Antibody Fv variants against an ETC complex I subunit region from Platyhelminthes

Target sequence: MQAFKKILKALYNRILKVVALMPEEAAYRKHTTAVVQSRLQAVSTIQDINKLEEAIDCGQIEEVIVQAQREYDLARSMLKYKPWEPLIEVAPPKQWKWPI

Starting Fv, with the heavy (H:) and light (L:) chains each numbered sequentially: VH: QVQLTESGPGLVAPSQSLSITCTVSGFSLTNYNVHWVRQPPGKGLEWLVVINSKGSTDYNSALKSRLSISKDNSKSQVFLKMNSLQTDDTAMYYCARADSLDYWGQGTTLTVSS VL: DIELTQSPATLSVTPGDSVSLSCRASQSVDGLLHWYQQKSHESPRLLIKYADFLQSGIPSRFSGSGSGTDFTLSINSVETEDFGMYFCQQDFGLESTFGGGTKLEIK

Predicted structure:
Amino acid sequence: MQAFKKILKALYNRILKVVALMPEEAAYRKHTTAVVQSRLQAVSTIQDINKLEEAIDCGQIEEVIVQAQREYDLARSMLKYKPWEPLIEVAPPKQWKWPI
Amino acid sequence: QVQLTESGPGLVAPSQSLSITCTVSGFSLTNYNVHWVRQPPGKGLEWLVVINSKGSTDYNSALKSRLSISKDNSKSQVFLKMNSLQTDDTAMYYCARADSLDYWGQGTTLTVSS
Amino acid sequence: DIELTQSPATLSVTPGDSVSLSCRASQSVDGLLHWYQQKSHESPRLLIKYADFLQSGIPSRFSGSGSGTDFTLSINSVETEDFGMYFCQQDFGLESTFGGGTKLEIK
């Protein structure tokens, strides 16, 4: 159980590193940073895995880890296409549910 | 069961191009990233490139000008191409699954020799 | 890119000894550090992912620890089948990298 929290924390920091390479005004960067930082705080402060799962509200911890891996892949794809003009003008469509 | 199998030309002359194929089974290329890693005889492992589940790629920057990777999801195949081969490109070439490289192929040997 | 420095380069031990292999990163990789074993004439095999998560099918005498820049692979009571090369790999950076390896050999 503690291993899953460490994995999730590492994956979230990986996402933050990638999105920090995007322009500050990019909507995807702003939204993703806010969601991931909120979840990092939850991972750091909530000891009980069940309560952590409730706070994130995106399924069991194993599913949340898969979602984080998928989000990282998406962030890398956006960075590689260098879509600063299209990314700034066109926010990514609904793709997966961050806490909403 | 998860399996990866590399196939390539074996022997290639300097300045020619390498094309190797990784054929996968037991998983879908739309769900998993695939990496290429090489190992010169008697030496360590060198990461080359990844193609992710969505088709985006990242390259070892020292080799980027000579490498390309693509895939065909319906054929379960990943393709590595390397141009301008030199003798120090002689190595075992592996493909491996996921960012944690949880499954590896048996590798295919490339010898670059005149 | 992120350099991984493995030490020692060679470790000579007798079966039954317990050993620790070091991997040090030039900058933080958080917990995105993986360990592989490679025996002679074989492909590498994943032992430990995410610094300390033991891969299924790997004997419990293997364990991993560390975060950030300093990582350790431990083998409690080395067995004869454990001799070979050990590599660490990070996938935190934009480019993945491997350490130079540690050879575990019989004394």

The structures and changes in binding described here all come from computation, and none was measured.

1. H:Ser56→Arg underperformed the starting design by a wide margin in silico. The serine, in CDR-H2, had rested against target Ser77, whereas the arginine variant could not be placed reliably on the target. With target Arg76 and Lys80 nearby, a long, positive side chain probably met both crowding and repulsion. The starting design remained the parent sequence.

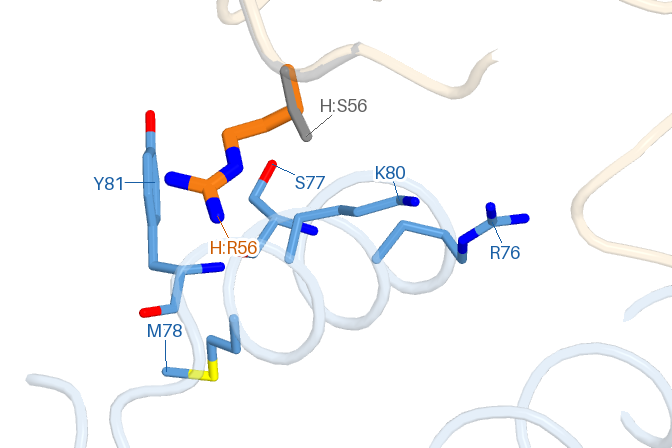
H:Ser56→Arg laid onto the earlier design's pose near target Arg76, Ser77 and Lys80, with the old side chain gray, the new one orange and target residues blue. These views use one predicted model apiece and draw its polar contacts as dashes; the discussion ignores those that don't recur across predictions.

2. H:Asp58→His/L:Tyr50→Leu also underperformed badly in silico and was dropped. H:Asp58, in CDR-H2, had formed a salt bridge with target Arg76, while L:Tyr50, in CDR-L2, lay against target Ile7 and hydrogen-bonded to Gln69. The variant had no dependable binding geometry. Histidine lacks the negative charge and leucine lacks the ring and hydroxyl, so either swap, or both, could have been responsible.

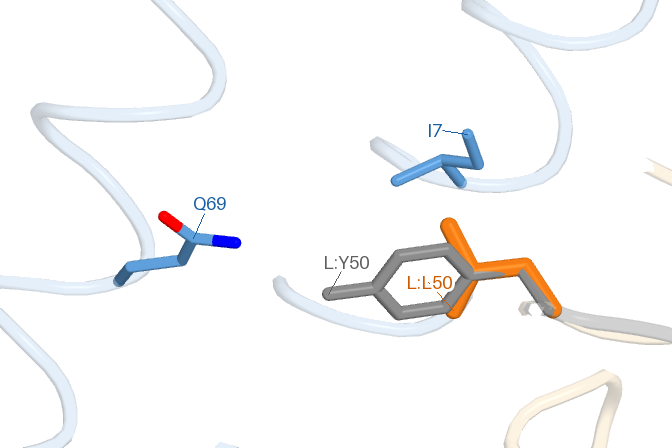
L:Tyr50→Leu laid onto the earlier design's pose, with target Ile7 and Gln69.

3. With L:Asp91→Arg, the design fell far below the parent sequence in silico. This CDR-L3 aspartate had held target Arg14 through a salt bridge and a backbone hydrogen bond. Reversing the charge would set one arginine against another, a likely reason why no convincing complex emerged. The aspartate stayed.

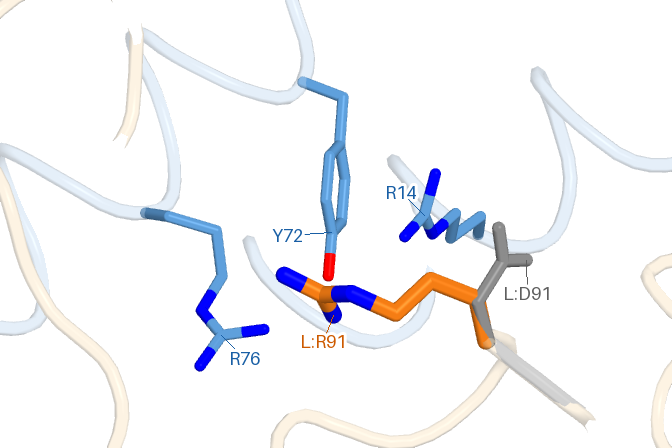
L:Asp91→Arg laid onto the earlier design's pose, with target Arg14, Tyr72 and Arg76.

4. H:Asn33→Gly outperformed the parent sequence in silico. The CDR-H1 asparagine had hydrogen-bonded to target Asp73, and glycine made no lasting contact of its own, but its neighbors shifted. H:Lys54 came against Asp73, H:Ser56 against Arg76 and H:Asp99 against Gln69. H:Asp99 also escaped an unfavorable approach to the like-charged Asp73, although it lost its salt bridge with Arg14, and L:Leu94 lost a backbone hydrogen bond to Arg76. Removing the side chain may have let the heavy-chain loops settle more comfortably. This variant became the parent sequence.

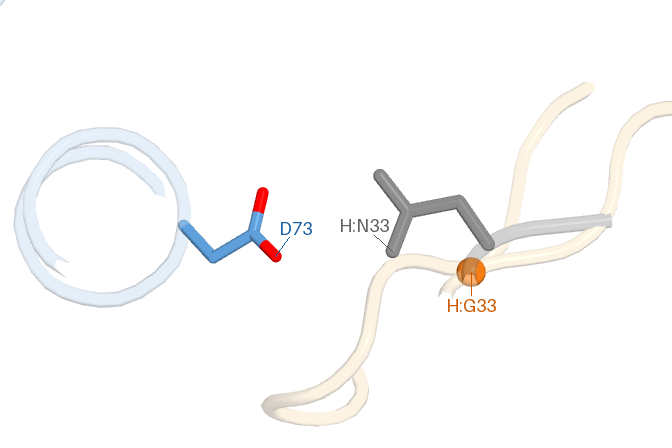
H:Asn33→Gly beside target Asp73.

5. H:Asn52→Trp/H:Ser56→Thr heavily underperformed the new parent sequence in silico. H:Asn52 had sat against target Asp73 and hydrogen-bonded to its backbone, and H:Ser56 had touched Arg76 and Ser77. With both CDR-H2 residues enlarged, the Fv's position on the target became uncertain. Crowding was plausible, but this trial alone could not assign it to either swap, and the variant was set aside.

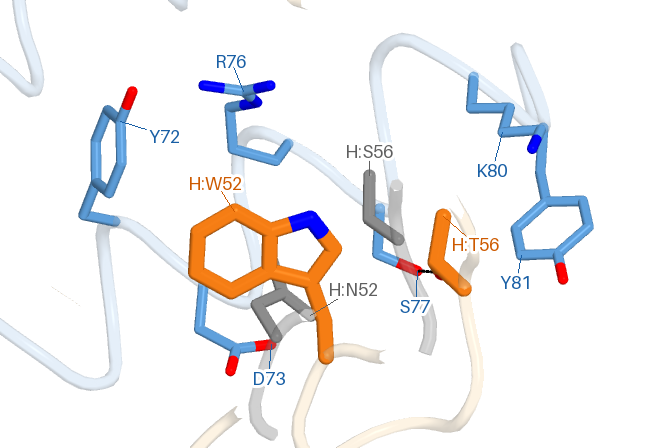
H:Asn52→Trp/H:Ser56→Thr, with target Tyr72, Asp73, Arg76 and Ser77.

6. In silico, H:Asp99→Trp underperformed the parent sequence. The CDR-H3 aspartate had been touching target Gln69; tryptophan kept that contact, reached Arg70 and Asp73, and hydrogen-bonded to Asp73. The broader footprint did not explain the result. Possibly a large ring sat poorly among these polar side chains, or a negative charge near target Arg14 and Arg70 was useful even without a steady salt bridge. Aspartate was retained.

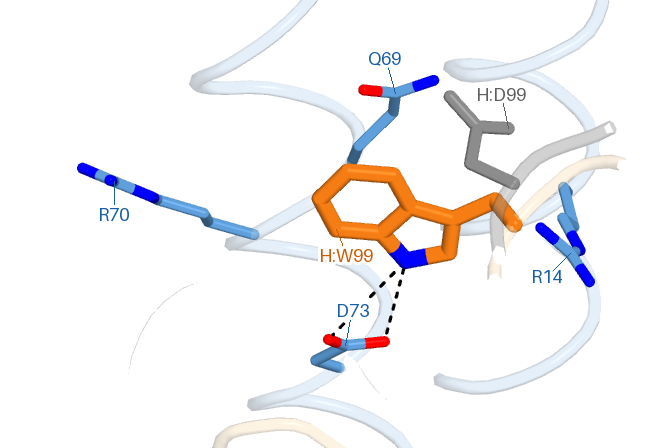
H:Asp99→Trp among target Arg14, Gln69, Arg70 and Asp73.

7. H:Asn52→Trp/L:Phe92→Tyr underperformed in silico as well. The tryptophan lay against target Tyr72 and Asp73 but gave up the asparagine's hydrogen bond to the Asp73 backbone. In CDR-L3, tyrosine leaned on target Lys17 just as phenylalanine had. Elsewhere, H:Lys54 moved from Asp73 to Leu74, H:Ser56 traded Arg76 for Lys80, and H:Asp99 regained its salt bridge with Arg14. The pattern suggested that CDR-H2 had shifted to make room for the ring. Neither swap was carried forward.

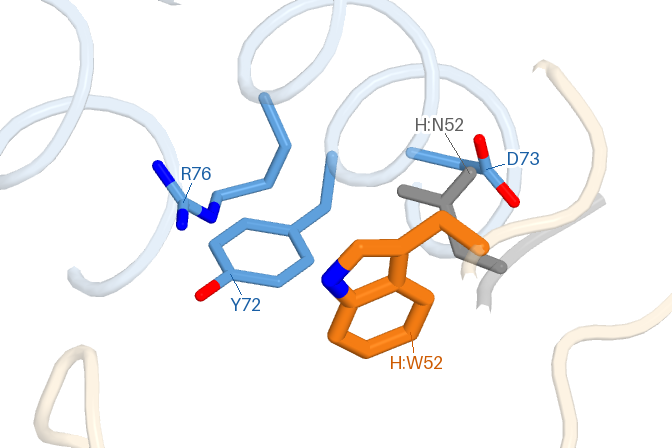
H:Asn52→Trp, with target Tyr72, Asp73 and Arg76.

8. H:Asn52→Trp on its own underperformed the parent sequence severely in silico and was not kept. Again the ring met target Tyr72 and Asp73 without the backbone hydrogen bond. H:Lys54 left Asp73, H:Ser56 exchanged Arg76 for Lys80, and the H:Asp99 bridge to Arg14 returned. In this setting, the new aromatic contact apparently did not repay the disturbance to the loop. The milder loss in trial 7 suggested that L:Tyr92 had softened the penalty, though its contacts did not show how.

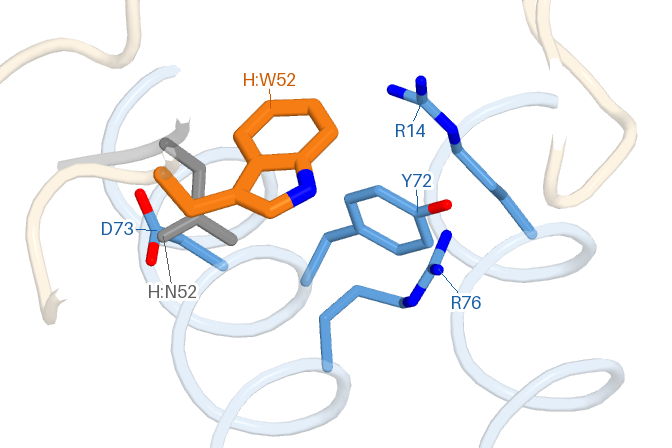
H:Asn52→Trp, with target Arg14, Tyr72, Asp73 and Arg76.

9. For L:Asp30→Asn, the result was a steep underperformance in silico. The CDR-L1 aspartate had only grazed target Asn13 in the parent sequence, yet the variant yielded no trustworthy model of the complex. So light a contact could hardly account for this. Because the swap preserves size and removes charge, longer-range attraction to target Arg14 and Lys17 may have mattered. The aspartate was kept.

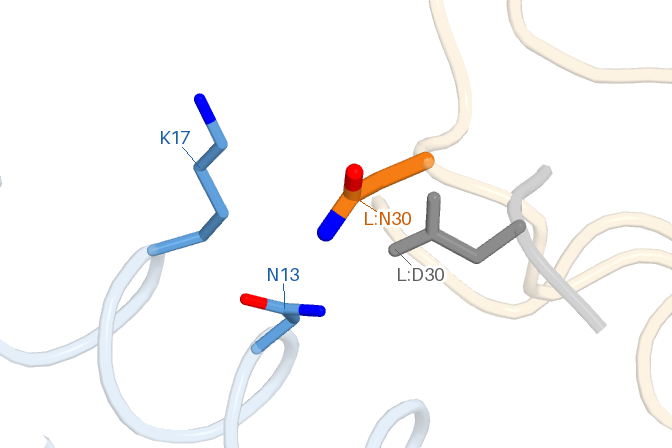
L:Asp30→Asn near target Asn13 and Lys17.

10. H:Ser56→Thr performed about level with the parent sequence in silico. Threonine preserved the contacts with target Arg76 and Ser77 and added Lys80, while H:Lys54 picked up Leu74. The position evidently had room for an extra methyl group, without any clear benefit, so serine stayed. Together with trial 8, this pointed to the tryptophan as the main liability in trial 5.

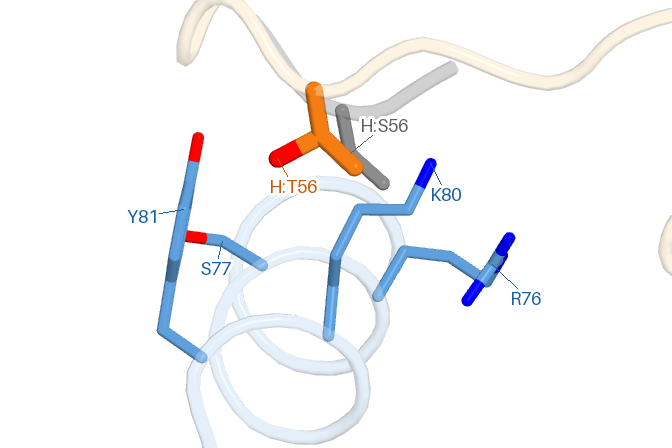
H:Ser56→Thr, with target Arg76, Ser77, Lys80 and Tyr81.

11. H:Lys54→Phe/L:Phe92→Tyr underperformed in silico, leaving the parent sequence unchanged. In CDR-H2, the lysine had touched target Asp73, and phenylalanine spread across Asp73, Leu74 and Lys94. L:Tyr92 again simply maintained the contact with Lys17. H:Asn31 gained a hydrogen bond to target Arg70, but H:Ser56 slipped off Arg76 and L:Leu32 off Ala10. Losing a positive charge beside Asp73 may have been costly, although the two swaps were not separated.

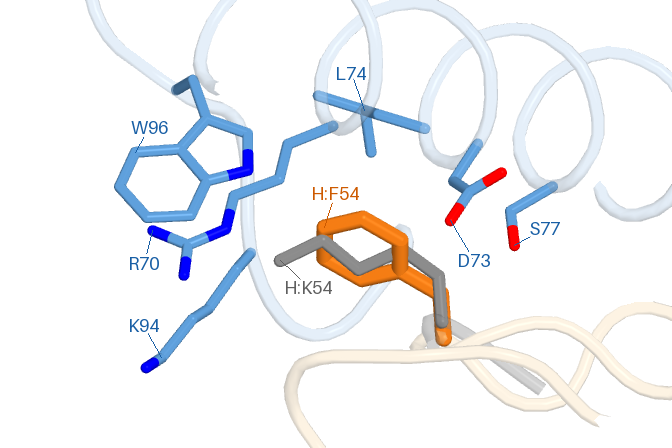
H:Lys54→Phe, with target Asp73, Leu74 and Lys94.

12. The swap L:Asp91→Asn underperformed the parent sequence in silico and was discarded. Asparagine kept the backbone hydrogen bond to target Arg14 but could not form the salt bridge. H:Asp99 took up a bridge to the same arginine, apparently without making good the loss. Read alongside trial 3, this argued that the charge itself mattered at L:91, since neutralizing it hurt and reversing it hurt more.

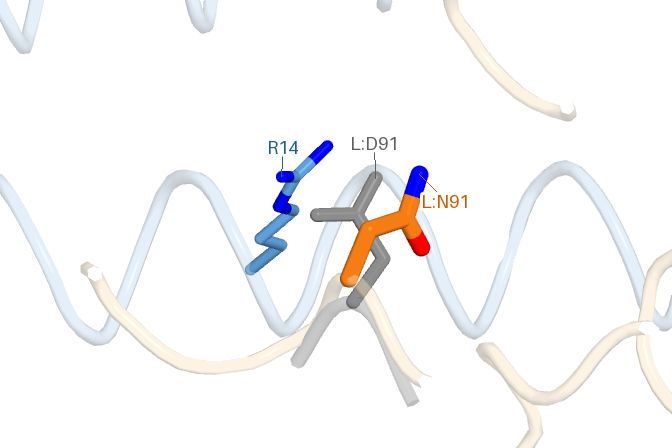
L:Asp91→Asn beside target Arg14.

13. H:Ser53→Leu/L:Leu94→Tyr underperformed by a large margin in silico. H:Ser53, in CDR-H2, had hydrogen-bonded to target Asp73, and L:Leu94, in CDR-L3, had nestled against Leu21 and Arg76. No reliable arrangement was found for the variant. Leucine cannot replace the serine hydroxyl, and tyrosine may have been too large for the space beside Leu21, but their separate effects were unknown. Both original residues stayed.

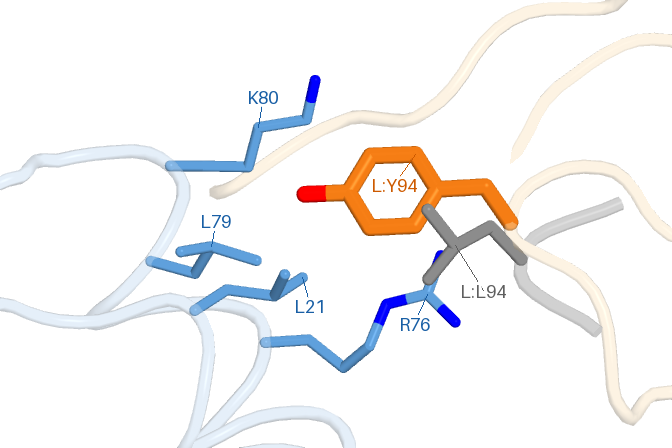
L:Leu94→Tyr, with target Leu21, Arg76, Leu79 and Lys80.

14. In silico, L:Tyr50→Glu greatly underperformed the parent sequence and was rejected. The tyrosine ring had covered target Ile7, and with glutamate the complex was no longer well defined. A carboxylate would be a poor partner for the hydrophobic patch formed by Ile7 and Leu11. Acidic residues thus seemed useful near the target's basic side chains, rather than everywhere on the interface.

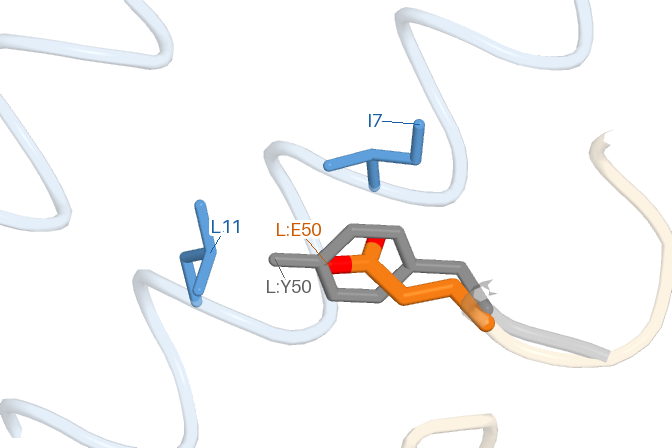
L:Tyr50→Glu laid onto the earlier design's pose, with target Ile7 and Leu11.

15. H:Asn52→Trp/L:Ser96→Tyr outperformed the parent sequence in silico. The tryptophan once more replaced the asparagine's backbone hydrogen bond, but now lay against target Arg76 as well as Tyr72 and Asp73. In CDR-L3, L:Ser96 had made no persistent contact, and tyrosine just brushed Arg14 and Tyr72. H:Asn31 came against Arg70, while H:Lys54 left Asp73 for Leu74 and a backbone hydrogen bond with Tyr81. H:Ser56 lost Arg76.

Since the tryptophan alone had done so poorly in trial 8, L:Tyr96 made the difference in its presence. Its own contacts were slight, so it may have worked by filling space between the chains and steadying the tryptophan. The tyrosine was never tried alone, and both swaps entered the parent sequence.

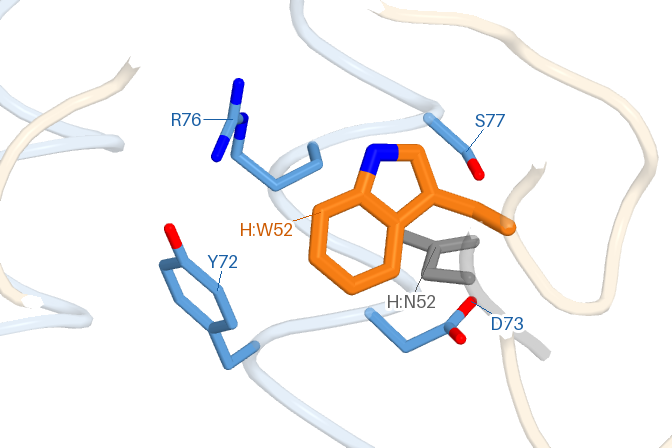
H:Asn52→Trp, with target Tyr72, Asp73, Arg76 and Ser77.

16. H:Gly33→Asn, which reversed the swap from trial 4, outperformed the parent sequence in silico and was kept. Glycine had been only marginally in contact with target Asp73, and asparagine restored the hydrogen bond, while H:Asp99 lost its contact with Gln69. The preference at H:33 therefore depended on its surroundings. Glycine was favored alongside H:Asn52 and L:Ser96, and asparagine alongside H:Trp52 and L:Tyr96, perhaps because the aromatic pair positioned the loops to use that bond at less cost.

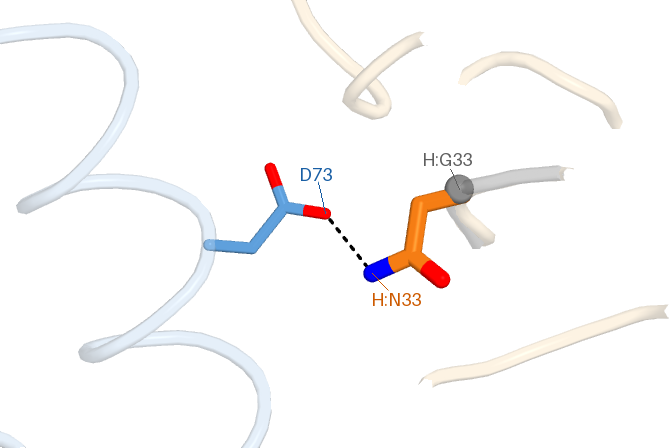
H:Gly33→Asn beside target Asp73.

The best design came from trial 16 and differed from the start only by H:Asn52→Trp/L:Ser96→Tyr. It far outperformed the starting design in silico, and its interface was predicted with confidence.

Final sequence: VH: QVQLTESGPGLVAPSQSLSITCTVSGFSLTNYNVHWVRQPPGKGLEWLVVIWSKGSTDYNSALKSRLSISKDNSKSQVFLKMNSLQTDDTAMYYCARADSLDYWGQGTTLTVSS VL: DIELTQSPATLSVTPGDSVSLSCRASQSVDGLLHWYQQKSHESPRLLIKYADFLQSGIPSRFSGSGSGTDFTLSINSVETEDFGMYFCQQDFGLEYTFGGGTKLEIK

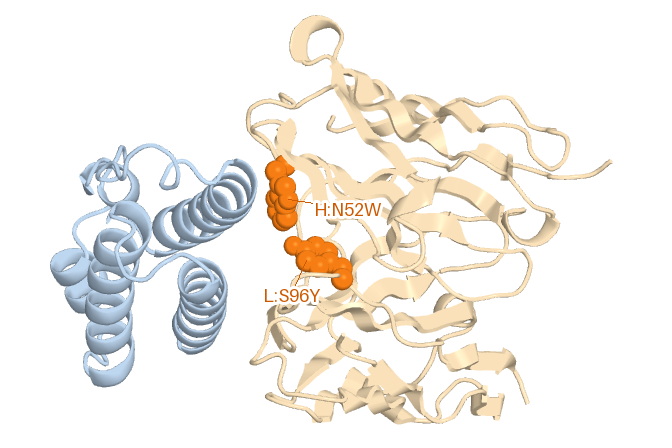
The whole final complex, with the target pale blue, the binder pale orange and the side chains that differ from the start as orange spheres.

For this helical surface, the predictions favored acidic side chains opposite the target's basic ones. The clearest case was L:Asp91 against Arg14, which H:Asp99 also bridged in the final model. L:Asp30 was preferred near Asn13 and Lys17. H:Asp58 paired with Arg76 and Lys80, and L:Asp52 with Lys6, though neither was tested individually.

The modelled hydrophobic contacts came from L:Tyr50 and L:Phe53 over target Phe4, Ile7 and Leu11, L:Leu32 over Ala10, L:Phe92 along Lys17, and L:Leu94 beside Leu21. Around target Asp73, the favored arrangement combined small hydrogen-bonding residues, H:Asn33 and H:Ser53, with H:Trp52 lying across Tyr72, Asp73 and Arg76, supported by L:Tyr96. At H:56, serine or threonine suited the space beside Ser77.

The predictions disfavored arginine at H:56 or L:91, loss of charge at L:30 or L:91, glutamate at L:50, tryptophan at H:99, and H:Trp52 without L:Tyr96. Added bulk often widened the contact area without improving predicted binding, and a swap's value could reverse once its neighbors changed.